Our starting design is an 87-residue minibinder that lays a strand along the edge of a sheet in the pilus assembly protein PilZ, from Pseudomonadota, and rests three helices on the neighboring surface.

The target: MNGLPTDPNAPPGLPTTPQAPRPSVLSLAIKEKAALYAAYMPFLKNGGMFVPTNKPYKIGDEIYLILSLMDDPNKYPIAGKVAWITPAGANNNKAQGIGVHFPADETGQRAKLRIEEILGAALRSSRATHTL

The starting binder: SEEELEKLKEELKKQMQRYLKELISLAKESGGFRVSITIVEDPEDDVKEKVVRIKNEEDLIDFFFRAREFMAENLLQYLKKEKEENQ

This is the structural model for those sequences.
Amino acid sequence: MNGLPTDPNAPPGLPTTPQAPRPSVLSLAIKEKAALYAAYMPFLKNGGMFVPTNKPYKIGDEIYLILSLMDDPNKYPIAGKVAWITPAGANNNKAQGIGVHFPADETGQRAKLRIEEILGAALRSSRATHTL
Amino acid sequence: SEEELEKLKEELKKQMQRYLKELISLAKESGGFRVSITIVEDPEDDVKEKVVRIKNEEDLIDFFFRAREFMAENLLQYLKKEKEENQ
Repeated sequence: MNGLPTDPNAPPGLPTTPQAPRPSVLSLAIKEKAALYAAYMPFLKNGGMFVPTNKPYKIGDEIYLILSLMDDPNKYPIAGKVAWITPAGANNNKAQGIGVHFPADETGQRAKLRIEEILGAALRSSRATHTL
Repeated sequence: SEEELEKLKEELKKQMQRYLKELISLAKESGGFRVSITIVEDPEDDVKEKVVRIKNEEDLIDFFFRAREFMAENLLQYLKKEKEENQ
């Protein structure tokens, strides 16, 4: 099943290649507006999203983030980067994860606009006058 | 600079205070704090579905602050690097 010299998930007949670093792919589903508001970062001009995770990352790492938002049937792919890291707390009973900065491209803009549309008046009344 | 960092921390704190007030109001109006966030991580590292559950107001507030706790420290370095790459 999990043999050490071979990967059982590899297709038959293909050569086994050395493991190369590749961008992480994360799918994030948020079904409640309060959770979305808590995770979303309007402080950033292009937008950003906190993603809970125990995996180690470094600032600048590329992340392919796929968002599923509320009852929207669309998926919102984001080729983002790790912009900040929240490490585990002393008791490991608090959230840890990464902050993903949205790209300044059409896919990032679509995701940002959809999130801000969902958050609506709550976001507009609390939006800071300063963004990065 | 340390001065730039302290200014950013203060601005972020002000924004967080405004957003926190609205977050609490939103959660109360929606009828609860029982929310979840589902993460599916890269299958190359074993397929794992992780569900983070927020069960009450205290958990939601803790999540909110943890999500932002290190933004100021990390953002200065990150944004400087992004500016250099996008010149």

Every structure and binding outcome here is a computer prediction, not a measurement.

The binder's first strand pairs with target S27 and A29, and its first helix covers target Y37 and F43. The second helix sits over target F50, and the third reaches target W84 and I59.

We begin with E44Y+N74S, which is predicted to make a far inferior binder. Binder E44, in a loop, has no lasting contact, but N74 in the third helix lies against target I59 and W84 and hydrogen-bonds to the I85 backbone. Serine may fall short of these partners, though the variant cannot be reliably placed.

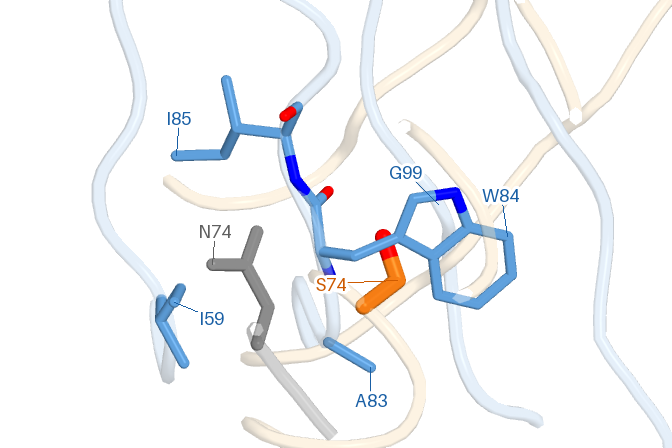
N74S overlaid on the earlier pose near target I59, W84 and I85, with the old side chain gray, the new orange and the target blue. These views use one predicted model apiece and draw its polar contacts as dashes; the discussion ignores those that don't recur across predictions.

When it comes to V40L+F70I+N74V, predicted binding gets much worse. No dependable pose emerges. Valine cannot make binder N74's side-chain hydrogen bond, and isoleucine may fit target P87 less well than F70 does. Binder position 40 pairs through its backbone, making it a less obvious suspect.

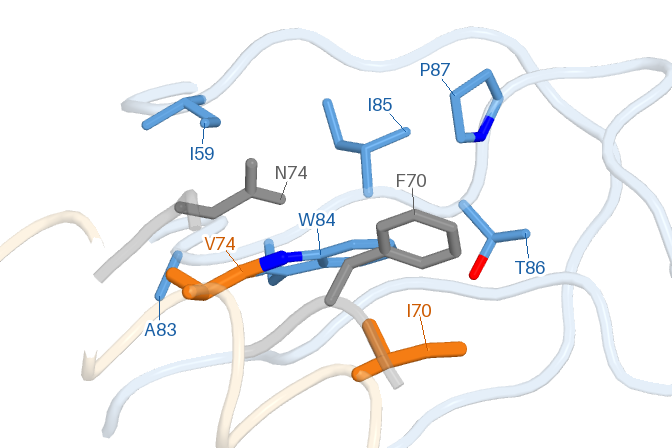
N74V and F70I beside target I59, W84, I85 and P87.

L12W+S36E is expected to leave the binder inferior to the current lead, still our starting design. Binder position 36 keeps its backbone bond to target E32. In the first helix, however, W12 gives up leucine's contact with target F43 and only grazes T131, so the bulky ring may fit poorly. Binder I37 also loses target P52.

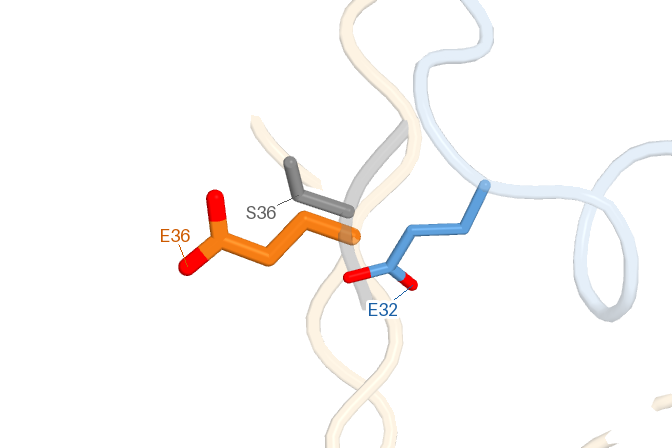
S36E beside target E32.

The V40N+E82L variant is judged a better binder in the model, and becomes the current lead. Binder N40 keeps the backbone pairing with target S27, while L82 gives up a salt bridge to target K81. Elsewhere, binder E11 gains target F43, and the binder's own K81 meets target I59. These contacts don't clearly explain the gain or single out either swap.

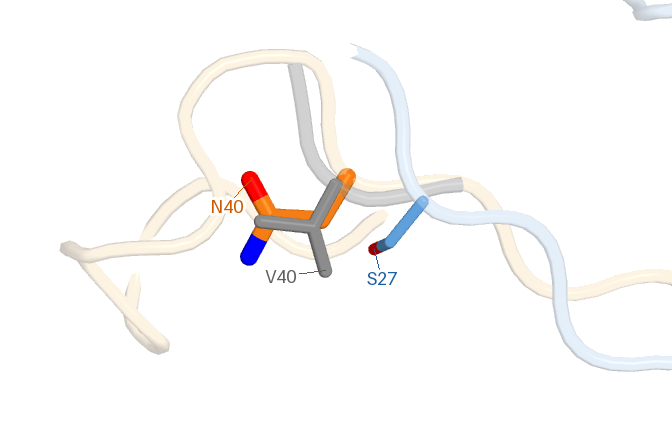
V40N beside target S27.

With V35T+N40E+A67F installed, the binder is predicted to be far weaker. Binder T35 loses target A35, while E40 stays paired. In the second helix, F67 adds contacts with target A38, A39 and T86, but binder L8 and E11 come off target F43. Perhaps the ring gains its local contacts by shifting the whole binder.

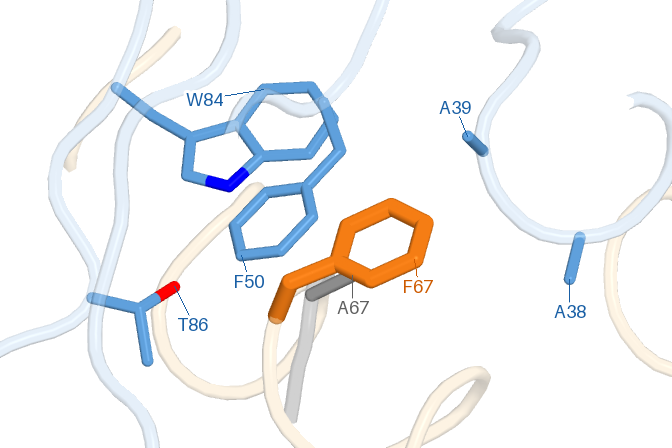
A67F among target A38, A39, F50, W84 and T86.

Turning to T38E+I39V, modelled binding gets much worse. The binder strand still pairs with target A29, and V39 touches target V51 as well as P52. The losses lie farther off: binder S36 lets go of target E32, and binder L8 and E11 leave target F43.

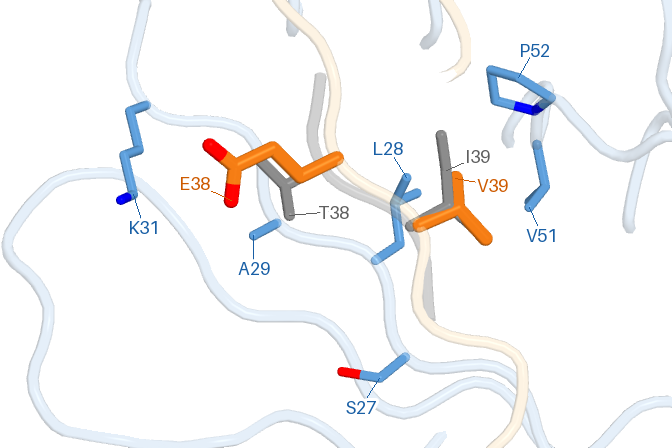
T38E and I39V near target A29, V51 and P52.

R18A+L23Q+Y78L is expected to fall far below the current lead. Binder R18 has no stable contact to lose. Binder L23 covers target A34, Y37 and A38, whereas Q23 keeps only A34. Binder Y78 spans target I59, K81, V82 and A83 and hydrogen-bonds to H101, whereas L78 keeps only I59. Either shrunken patch could account for the drop.

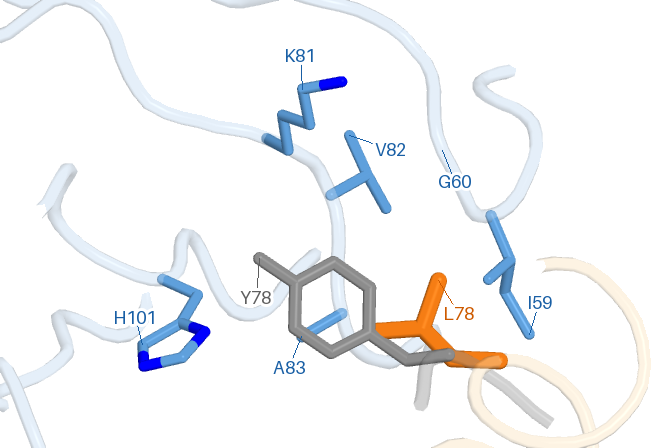
Y78L against target I59, K81, V82, A83 and H101.

The V52T+M71F variant is computed to bind far worse, and its placement is uncertain. In the lead, binder V52 touches target P52, and M71 nestles among target M41, F43, L44 and W84. A rigid ring may not fit where flexible methionine does, while threonine brings polarity to a nonpolar contact.

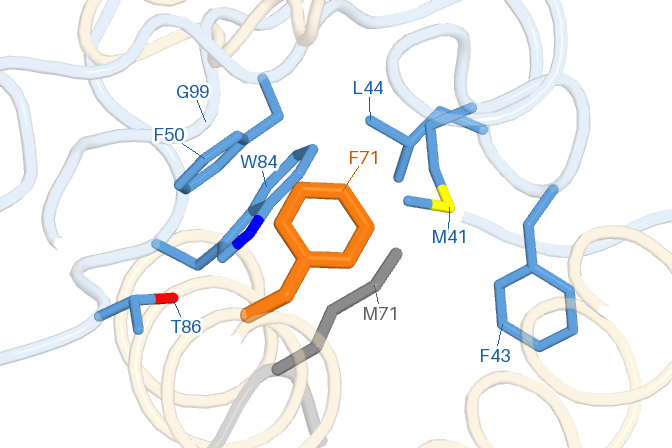
M71F overlaid on the earlier pose among target M41, F43, L44 and W84.

With K50T+E69Y in place, the prediction is a much poorer binder, with no settled position on the target. Beforehand, binder K50 only brushes target N54, and binder E69 only brushes target T86, so the contacts don't explain this step.

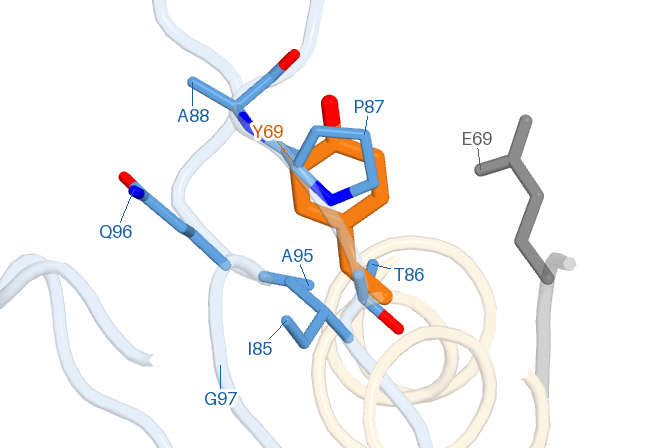
E69Y overlaid on the earlier pose near target T86, P87 and A95.

As for E41Q+F63M, predicted binding falls sharply, leaving no trustworthy pose. Neutral glutamine cannot keep the salt bridge from the binder's loop to target K55. Methionine lacks the broad ring that binder F63 sets against target A38, A39, F50, P52 and A95. Either loss may matter.

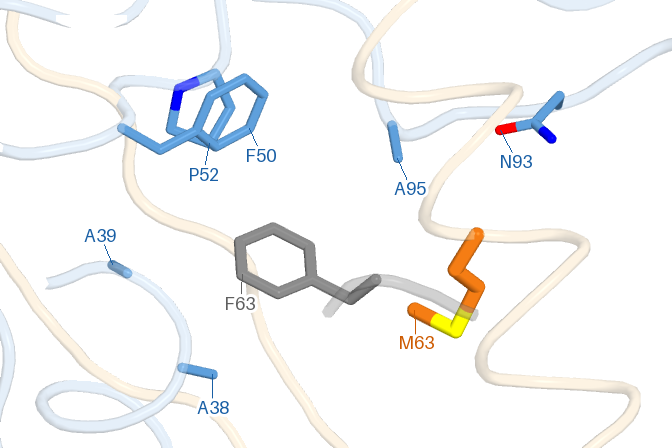
F63M overlaid on the earlier pose among target A38, A39, F50 and P52.

L23I+T38V+I39F is expected to make the binder far inferior to the current lead. The new contacts are uncertain. Isoleucine branches near the backbone and may sit awkwardly in the first helix, while phenylalanine on the strand might crowd target P52.

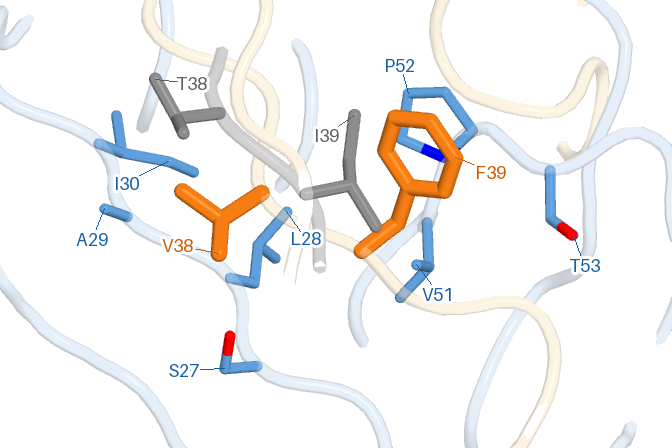
T38V and I39F overlaid on the earlier pose near target A29, V51 and P52.

The E22N+V35L+F70S variant is judged better in predicted binding, and we carry all three swaps forward. Binder position 22 trades contact with target Y37 for a hydrogen bond to S125 and contact with S126. The longer L35 adds target A34, while S70 gives up target P87. Binder Y19 gains hydrogen bonds to the backbone of target Y37 and Y40. Together, these gains may outweigh the losses, which include the salt bridge to target K55.

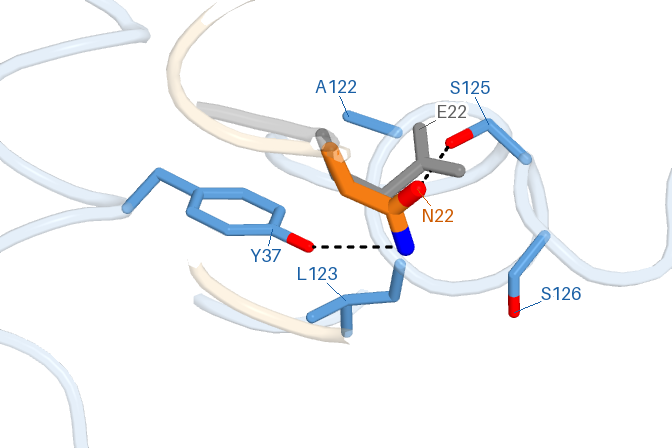
E22N near target Y37, S125 and S126.

With P43V+M71L installed, the binder is modelled as far weaker and cannot be placed with confidence. Binder P43 rests on target V25 in the lead and may stiffen its loop. Branched leucine may also fit less well than M71 against target M41 and W84.

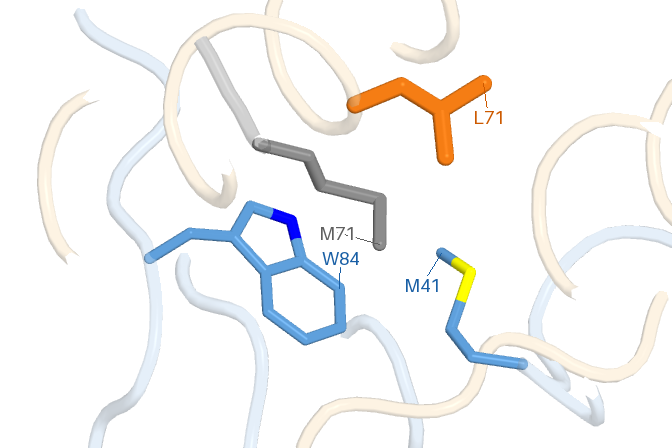
M71L overlaid on the earlier pose beside target M41 and W84.

When it comes to Q15K+S30E+R66K, predicted binding stays about where it was, and the lead stands. Binder K15 adds hydrogen bonds to target T129 and T131, and E30 to the backbone of target K33 and A34. Binder K66, though, loses arginine's bonds to target T86, P87 and A95. Gains and losses plausibly cancel.

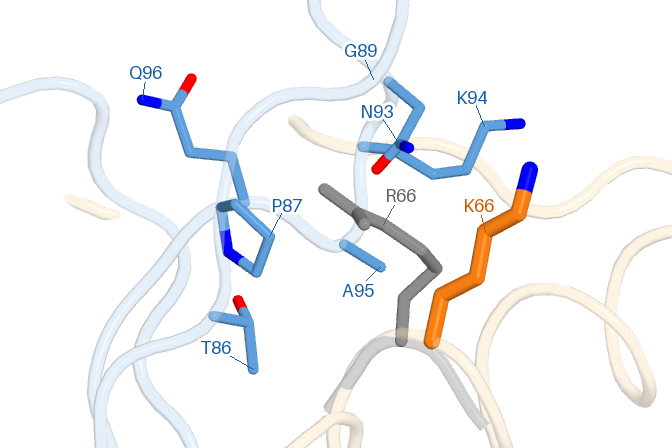
R66K near target T86, P87 and A95.

L35F+A67Y is expected to bind far less well than the current lead. Binder F35 reaches the same partners as leucine. Binder Y67 moves its backbone bond from target W84 to T86, and binder L8 and E11 leave target F43. This echoes the A67F step and suggests limited room at position 67, though both steps also change position 35.

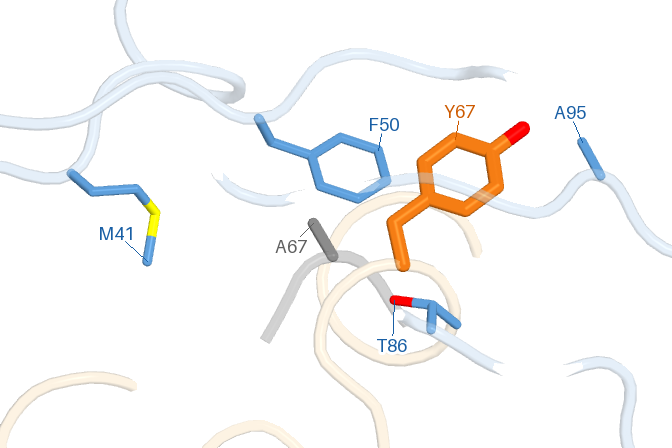
A67Y among target M41, F50, T86 and A95.

The I39V+K50L variant is computed to be roughly equivalent, and is not kept. Binder V39 adds target V51 and L50 settles against target P52 and T53, while binder I37 loses target L28. Valine's acceptability here hints that T38E drove the earlier drop, although the surrounding sequence differs.

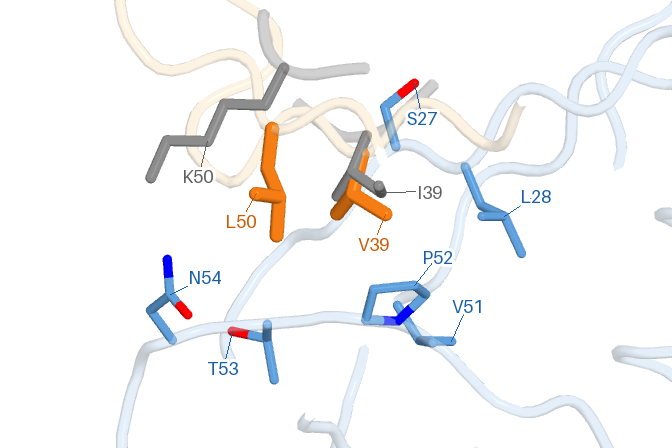
I39V and K50L near target V51, P52 and T53.

The best design overall carries V40N+E82L and E22N+V35L+F70S, and is predicted to bind far better than the start.

Its sequence: SEEELEKLKEELKKQMQRYLKNLISLAKESGGFRLSITINEDPEDDVKEKVVRIKNEEDLIDFFFRARESMAENLLQYLKKLKEENQ

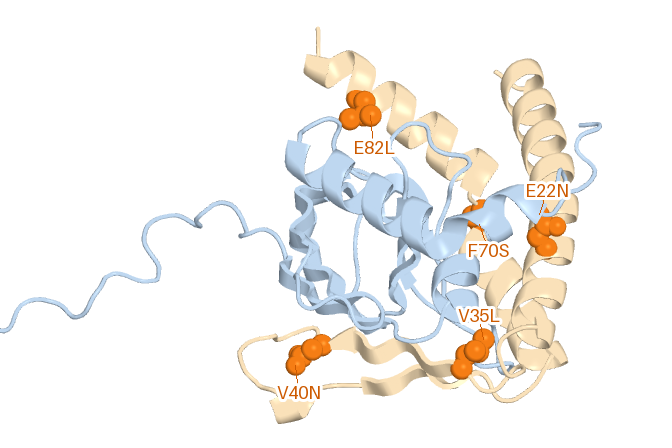
The final complex, with the target pale blue, the binder pale orange and the changed side chains as orange spheres.

So what does PilZ want? The predictions favor a binder strand whose backbone pairs with target S27 and A29, with aliphatic side chains at binder positions 35, 37 and 39. In the first helix, they favor leucines at 12 and 23 against target F43 and Y37, with Y19 and N22 supplying hydrogen bonds. In the other helices, they favor aromatic F63 and Y78, small A67, flexible M71, and R66 and N74 for bonding to the target backbone.

They discourage large rings at binder positions 12, 39, 67 and 71, and shorter side chains at 74 and 78. Because every swap comes with others, each of these preferences remains an inference.